Interviewer: The target is chicken otoraplin: IFMDKLASKKLCADDDCVYTISLVRAEEDYNAPDCRFINIKKGQLIYVYSKLVKEKESGEFWAGSVYGEEYEDHMGTVGYFPRSLVSEQHVYQEANKTIPTTDIDFFCE

The starting nanobody is: QVQLQESGGGLVQPGGSLRLSCAASGFPISRSHMYWVRQAPEKGLEWVSTIEFFEGTTYYKDSVKGRFTVSRDNAKNTLYLQMNSLKPEDAAQYYCAKANIFLRRRTLENLSRGQGTQVTVSS

Structure prediction before any mutation:
């Protein structure tokens, strides 16, 4: 299902948004309001892949997946979460490439 | 453009060994989590192994733990799966994979993977 866009632009570390940008720690719990977002719990580490460019009064959202053994297959689900709830632990590379979002960036089940 | 190409499959007797290779292009594998998955005929995709990108921590499905080893060569941008003590139940098409950057939910079917390489185990 194609959901409403949260932003028209995103920042990535590369033109194809393939690189992992950073590792962050959740400072608070977050319950996903729909399938575009991921659940996080305080203390979890999250790999960040892209950063939505804030366009309105709504919060700034980053895309990432939870690090570690929470899932049997260790894959994690990629989704959006509020930047305000995390603290950066390691920055592997700067996300200085501005890329337009498309409908696929907000396609989920 | 991201591309993955698996190789190294073949026919082997039970107890034998194979080393699979996955040549990646369009992204550095050192910057992305990498996976091995497999599919037997008329079955769904099955997760086999993960290597986490930063520290290279490895994880394995219980049925292959101790027999399979995932590794990478960042200079060659290549992922490997060493398979020892192969069993008939390991026969499958093997794929290396990474998360598709356009997806919000990851499942095995949504991973970006190559064409696969066939592993056959028969006496």
């Amino acid at each position: 299902i194609f959901m409403d866009k949260l932003a028209s632009k995103k920042l990535c570390a590369d033109d194809d948004c393939v690189y992992t940008i950073s590792l962050v720690r959740a400072e608070e719990d977050y319950n996903a309001p729909d399938c575009r977002f991921i659940n996080i719990k305080k203390g979890q580490l999250i790999y960040v892949y892209s950063k939505l460019v804030k366009e309105k009064e709504s919060g700034e959202f980053w895309a990432g997946s939870v690090y570690g053994e929470e899932y049997e297959d260790h894959m994690g689900t990629v989704g959006y979460f509020p930047r305000s709830l995390v603290s950066e632990q390691h920055v592997y590379q700067e996300a200085n490439k501005t890329i337009p979002t498309t409908d696929i960036d907000f396609f989920c089940e | 453009q991201v591309q993955l190409q698996e190789s190294g499959g073949g026919l082997v007797q039970p107890g034998g060994s194979l080393r699979l290779s996955c040549a990646a292009s369009g992204f550095p594998i050192s910057r992305s989590h990498m996976y091995w998955v497999r599919q037997a005929p008329e079955k769904g995709l099955e997760w086999v192994s993960t290597i986490e990108f930063f520290e290279g921590t490895t994880y394995y499905k219980d049925s292959v733990k101790g027999r399979f080893t995932v590794s990478r060569d960042n200079a060659k941008n290549t992922l490997y799966l060493q398979m020892n003590s192969l069993k008939p139940e390991d026969a499958a098409q093997y794929y290396c994979a990474k998360a598709n950057i356009f997806l919000r939910r990851r499942t095995l079917e949504n991973l970006s993977r190559g064409q696969g390489t066939q592993v056959t185990v028969s006496s």

All structures and changes in binding here come from computation, not measurement.

What does Arg106→Ser do in the binder's CDR3, numbering sequentially along each chain?

Designer: Predicted binding is essentially unchanged. Neither version has a reliable placement on the target, so the starting design remains the incumbent, our best so far.

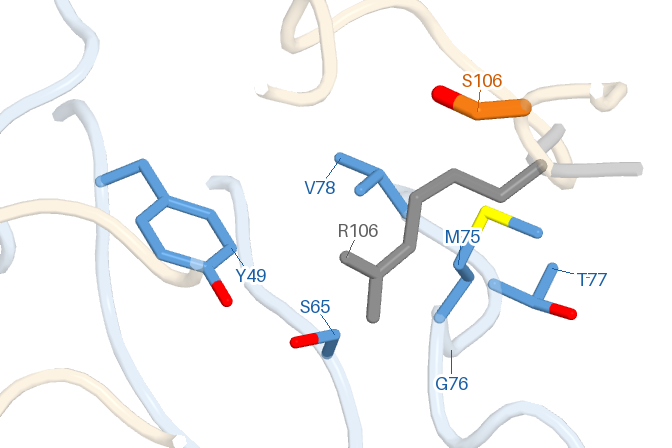
Arg106→Ser, with the old side chain gray, the new one orange, and target residues including Tyr49, Met75 and Val78 blue. Throughout, dashed lines are the polar contacts of just the one model drawn; the text counts only contacts that most of the models share.

Interviewer: What about Ile101→Pro in the same loop?

Designer: It is about as likely to bind, by the model. Proline restricts the backbone, but no clear binding mode emerges.

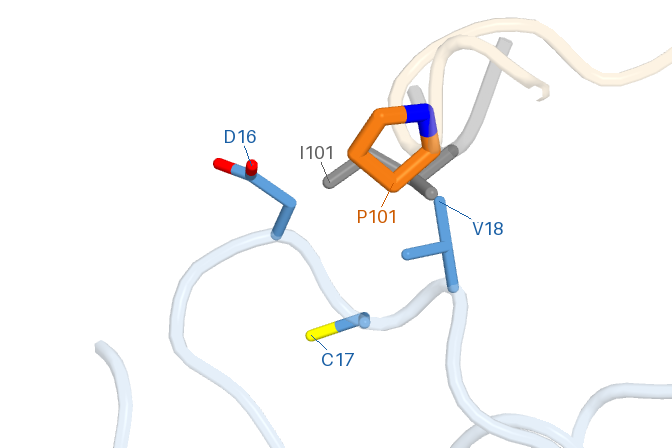
Ile101→Pro with target Asp16, Cys17 and Val18.

Interviewer: And Ile101→Ala?

Designer: Again, predicted stability hardly moves. Trimming the side chain leaves the placement uncertain.

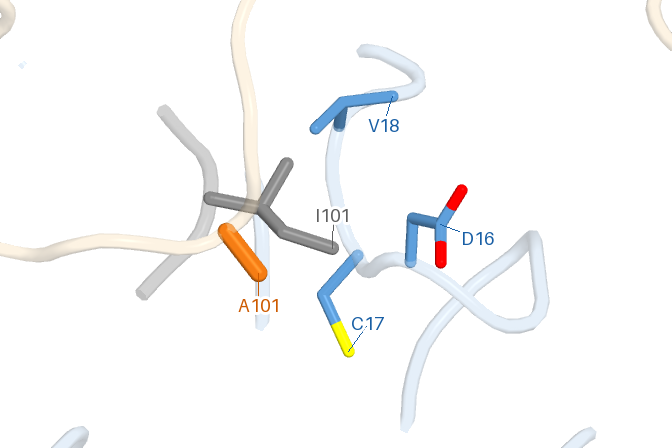
Ile101→Ala with target Asp16, Cys17 and Val18.

Interviewer: How does His33→Arg fare in CDR1?

Designer: It is predicted to be neutral. The long, positive side chain yields no dependable contacts to interpret, and the incumbent stays.

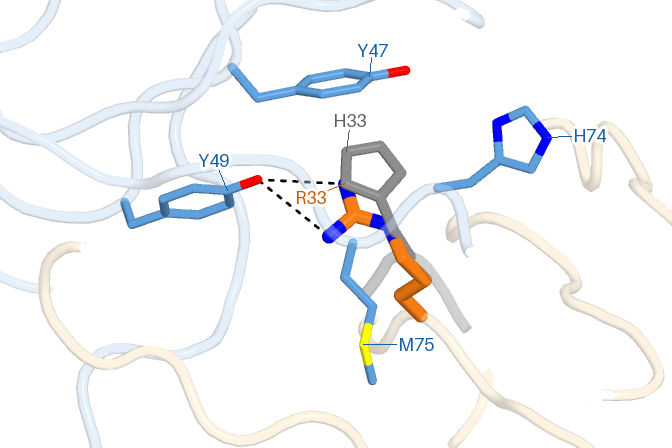
His33→Arg with target Tyr47, Tyr49, His74 and Met75.

Interviewer: What about Pro28→Thr/Ile101→Pro?

Designer: This design is far more likely to bind, by the model, and becomes the incumbent. It has a defined placement: Thr28 in CDR1 makes a backbone hydrogen bond to target Tyr19, while Pro101 rests against target Cys17, Val18, Tyr49 and Val78. Pro101 alone made no difference, so the edit at 28 appears necessary, perhaps because it frees the CDR1 backbone.

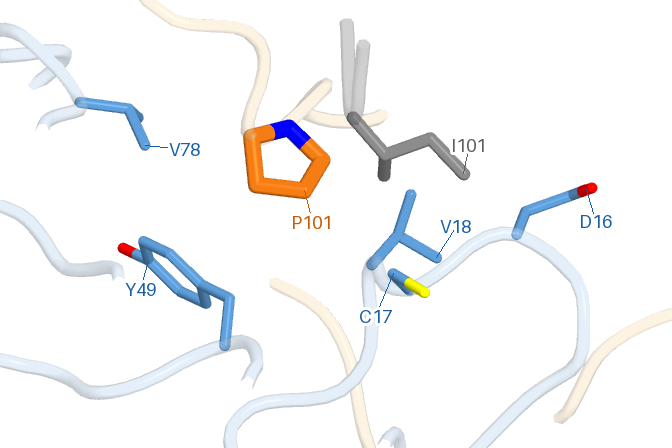
Ile101→Pro with target Cys17, Val18, Tyr49 and Val78.

Interviewer: From there, Pro101→Ala?

Designer: Predicted stability is about level, and proline stays. Alanine keeps only the contact with target Cys17, but binder Arg104 gains a salt bridge to target Glu109, which may compensate.

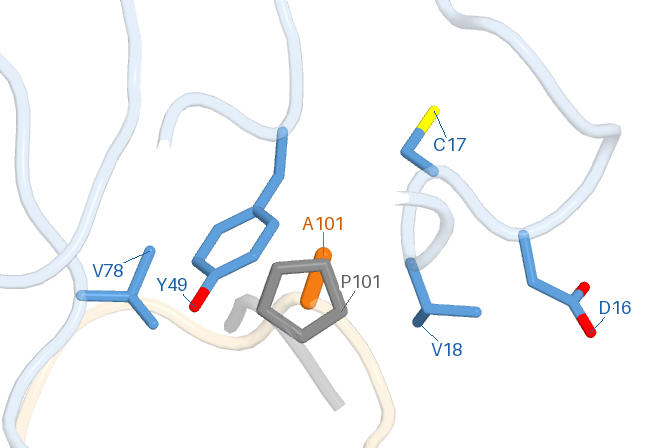
Pro101→Ala with target Cys17, Val18, Tyr49 and Val78.

Interviewer: And Tyr59→Leu/Arg104→Tyr?

Designer: The pair is predicted to destabilize the complex and is dropped. Either residue at 59, in CDR2, touches target His74. Position 104 trades a backbone hydrogen bond with target Val78 for contacts with target Phe107, Cys108 and Glu109. That trade may be unfavorable, but neither edit is isolated.

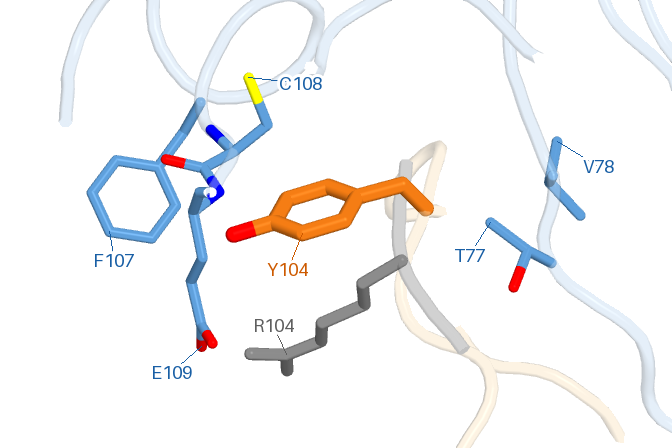
Arg104→Tyr with target Val78, Phe107, Cys108 and Glu109.

Interviewer: What does Phe102→Leu do in CDR3?

Designer: It leaves predicted binding much the same, so phenylalanine stays. The ring lies against target Ile104, whereas leucine only grazes target Val78 and Glu109. That particular ring contact seems dispensable.

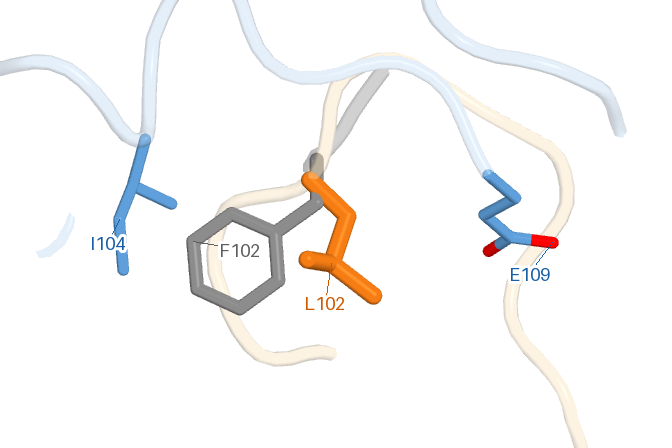
Phe102→Leu with target Ile104 and Glu109.

Interviewer: And Phe102→Ser?

Designer: This design is probably less likely to bind, by the model, and is set aside. Serine exchanges the contact with target Ile104 for hydrogen bonds to target Lys10 and Asp105, while binder Glu52 ends up near the similarly charged target Glu70. Since leucine is tolerated, the position may prefer a hydrophobic residue.

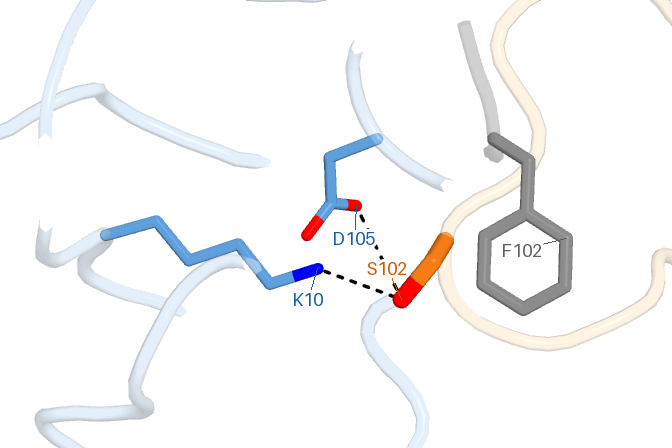
Phe102→Ser with target Lys10 and Asp105, the old binder overlaid on the new pose.

Interviewer: What happens with Pro101→Ile?

Designer: The reversal is predicted to destabilize the complex, so proline contributes alongside Thr28 and is retained. Isoleucine still meets target Cys17, Tyr49 and Val78 but loses Val18. Alanine loses that contact too without penalty, which suggests the trouble is isoleucine's branched bulk.

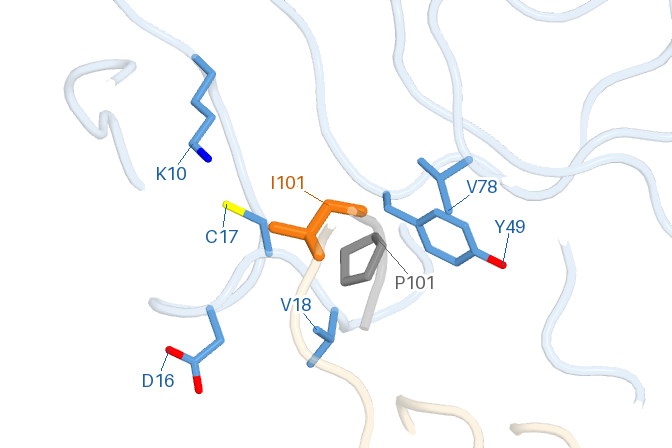
Pro101→Ile with target Cys17, Val18, Tyr49 and Val78.

Interviewer: How about Arg105→Gln, also in CDR3?

Designer: Binding becomes less likely, by the model, so arginine stays. It lies against target Tyr71 and forms a salt bridge with target Asp73. Neutral glutamine instead hydrogen-bonds to target Glu109. A positive charge seems to suit the acidic loop around Asp73.

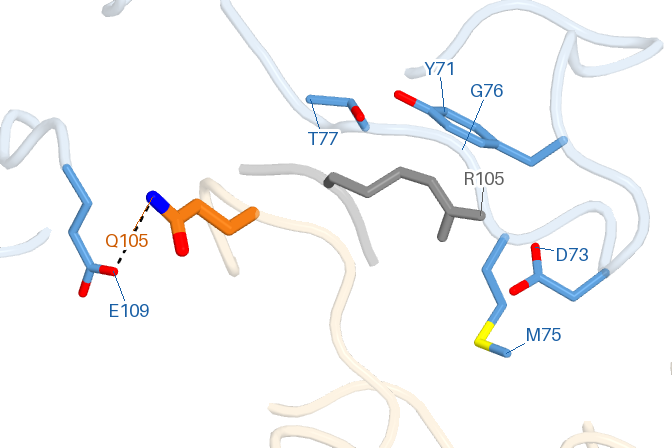
Arg105→Gln with target Tyr71, Asp73 and Glu109.

Interviewer: And Arg31→Val/Pro101→Ile?

Designer: Together they are predicted to destabilize the complex, and neither is kept. In the incumbent, Arg31 of CDR1 touches target Tyr19 and Gln93 and shares a backbone hydrogen bond with target Thr20. The new design cannot be placed reliably. Ile101 alone is unfavorable but retains a placement, so Arg31 may help anchor the binder.

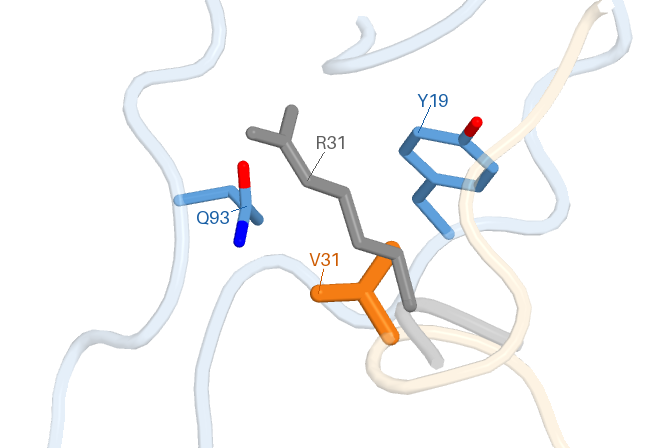
Arg31→Val with target Tyr19 and Gln93.

Interviewer: What about Arg106→Pro?

Designer: It is predicted to stabilize the complex and joins the incumbent. Arginine touches target Tyr49, Met75 and Val78, with hydrogen bonds to Tyr49 and Gly76. Proline keeps only Met75, although neighboring binder residues gain contacts with target Asp16, Cys35 and Cys108. Its own contacts don't explain the gain; it may hold CDR3 in a favorable shape.

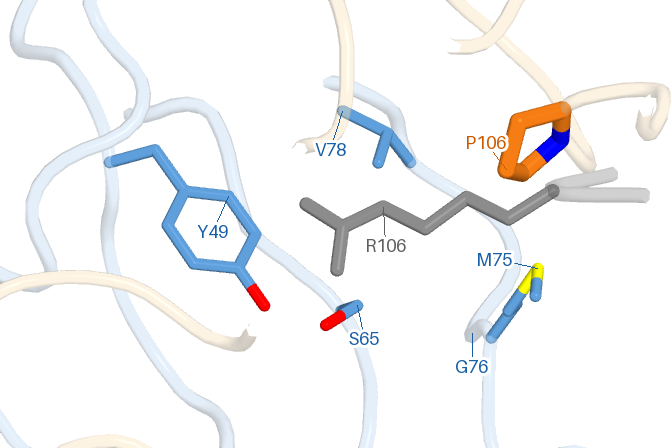
Arg106→Pro with target Tyr49, Met75, Gly76 and Val78.

Interviewer: And His33→Leu?

Designer: The design is far less likely to bind, by the model, and is discarded. Histidine sits against target Tyr47 and Tyr49, hydrogen-bonding to the latter, while with leucine the binder loses its defined placement. These strand tyrosines may favor a flat ring or a polar partner, and leucine is neither.

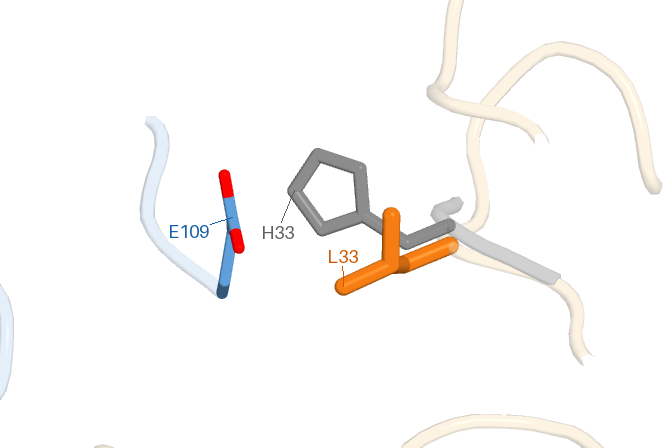
His33→Leu with target Glu109, the old binder overlaid on the new pose.

Interviewer: How does Phe54→Val/Pro101→Trp fare?

Designer: It is predicted to destabilize the complex, so the incumbent stands. Position 54 in CDR2 still touches target Tyr92. Pro101 now meets only target Asp16, while tryptophan also reaches Lys10, Asp15 and Cys17, but binder Leu103 loses target Arg36 and Val78. Bulk at 101 may displace the loop, though valine could share the blame.

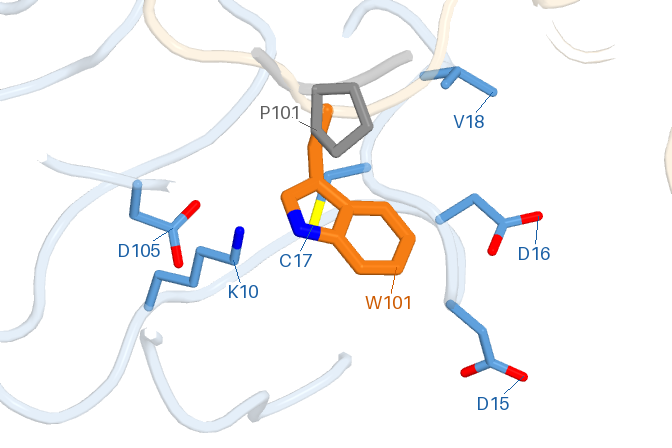
Pro101→Trp with target Lys10, Asp15, Asp16 and Cys17.

Interviewer: What about Tyr59→His/Leu103→Gln?

Designer: By the model, this pair makes binding less likely, and it is dropped. Position 59 keeps target His74. Leu103 in CDR3 nestles among target Arg36, Val78, Tyr80, Asp105, Phe106 and Cys108, whereas glutamine merely brushes Val78. A polar amide plausibly suits this largely hydrophobic patch poorly, but both designs that replace Tyr59 fall behind, so that edit may matter too.

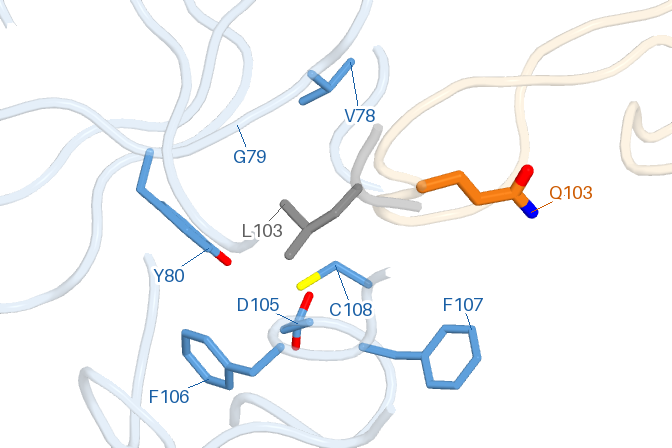
Leu103→Gln with target Val78, Tyr80, Phe106 and Cys108.

Interviewer: And His33→Phe/Phe54→Tyr?

Designer: Predicted stability is about the same, and the incumbent holds. Tyr54 preserves the contact with target Tyr92, and Phe33 meets target Tyr47 and Tyr49 without histidine's hydrogen bond. Given the leucine result, the ring at 33 seems more important than that bond.

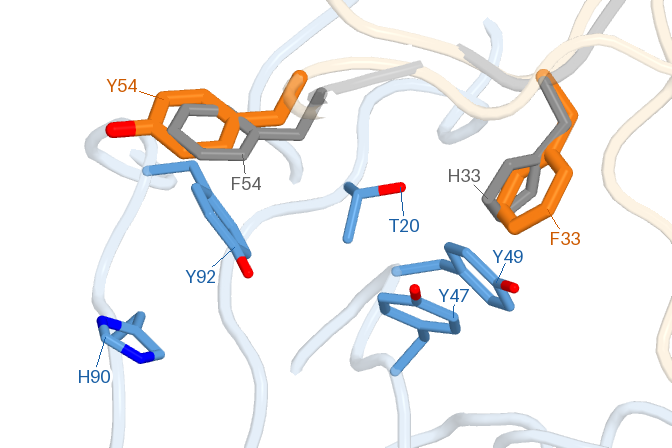
His33→Phe/Phe54→Tyr with target Tyr47, Tyr49 and Tyr92.

Interviewer: What does Phe53→Pro do in CDR2?

Designer: The design is more likely to bind, by the model, and becomes the incumbent. Proline keeps the contacts with target Thr20 and Tyr47 but gives up Tyr92. Binder Glu55 gains a hydrogen bond to that tyrosine, and binder Glu52 reaches target Tyr67. Proline may shape the loop to its neighbors' advantage.

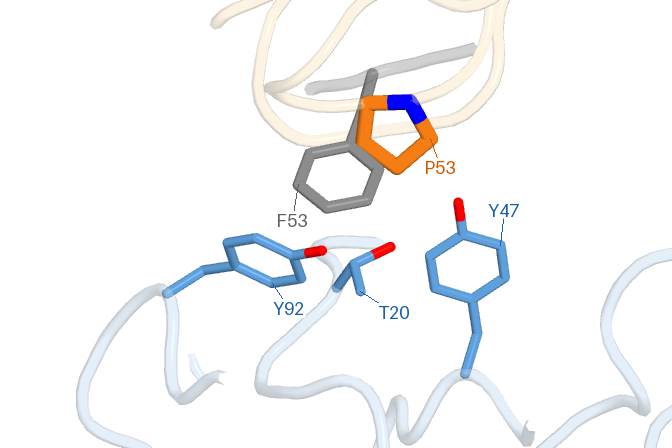
Phe53→Pro with target Thr20, Tyr47 and Tyr92.

Interviewer: Which design is best overall?

Designer: The one carrying Pro28→Thr/Phe53→Pro/Ile101→Pro/Arg106→Pro. By the model, it is far more likely to bind than the start, with moderate confidence in its interface. Its sequence is: QVQLQESGGGLVQPGGSLRLSCAASGFTISRSHMYWVRQAPEKGLEWVSTIEPFEGTTYYKDSVKGRFTVSRDNAKNTLYLQMNSLKPEDAAQYYCAKANPFLRRPTLENLSRGQGTQVTVSS

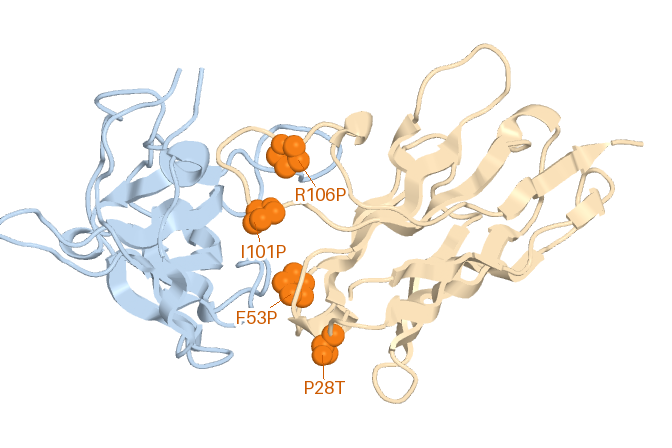
The final complex, with the target pale blue, the binder pale orange, and side chains that differ from the start as orange spheres.

Interviewer: What does this target want from a binder?

Designer: In CDR1, the predictions favor Thr28 and Arg31 beside target Tyr19, and an aromatic ring at 33 against target Tyr47 and Tyr49. In CDR3, they favor a compact residue at 101, a positive charge at 105 facing target Asp73, and probably hydrophobic residues at 102 and 103, the latter among target Val78, Tyr80 and Phe106. Prolines at 53 and 106 suggest that loop shape can outweigh extra contacts.

They argue against leucine at 33, bulk at 101 and losing the charge at 105, and more tentatively against polar residues at 102 or 103 and replacing Arg31 or Tyr59.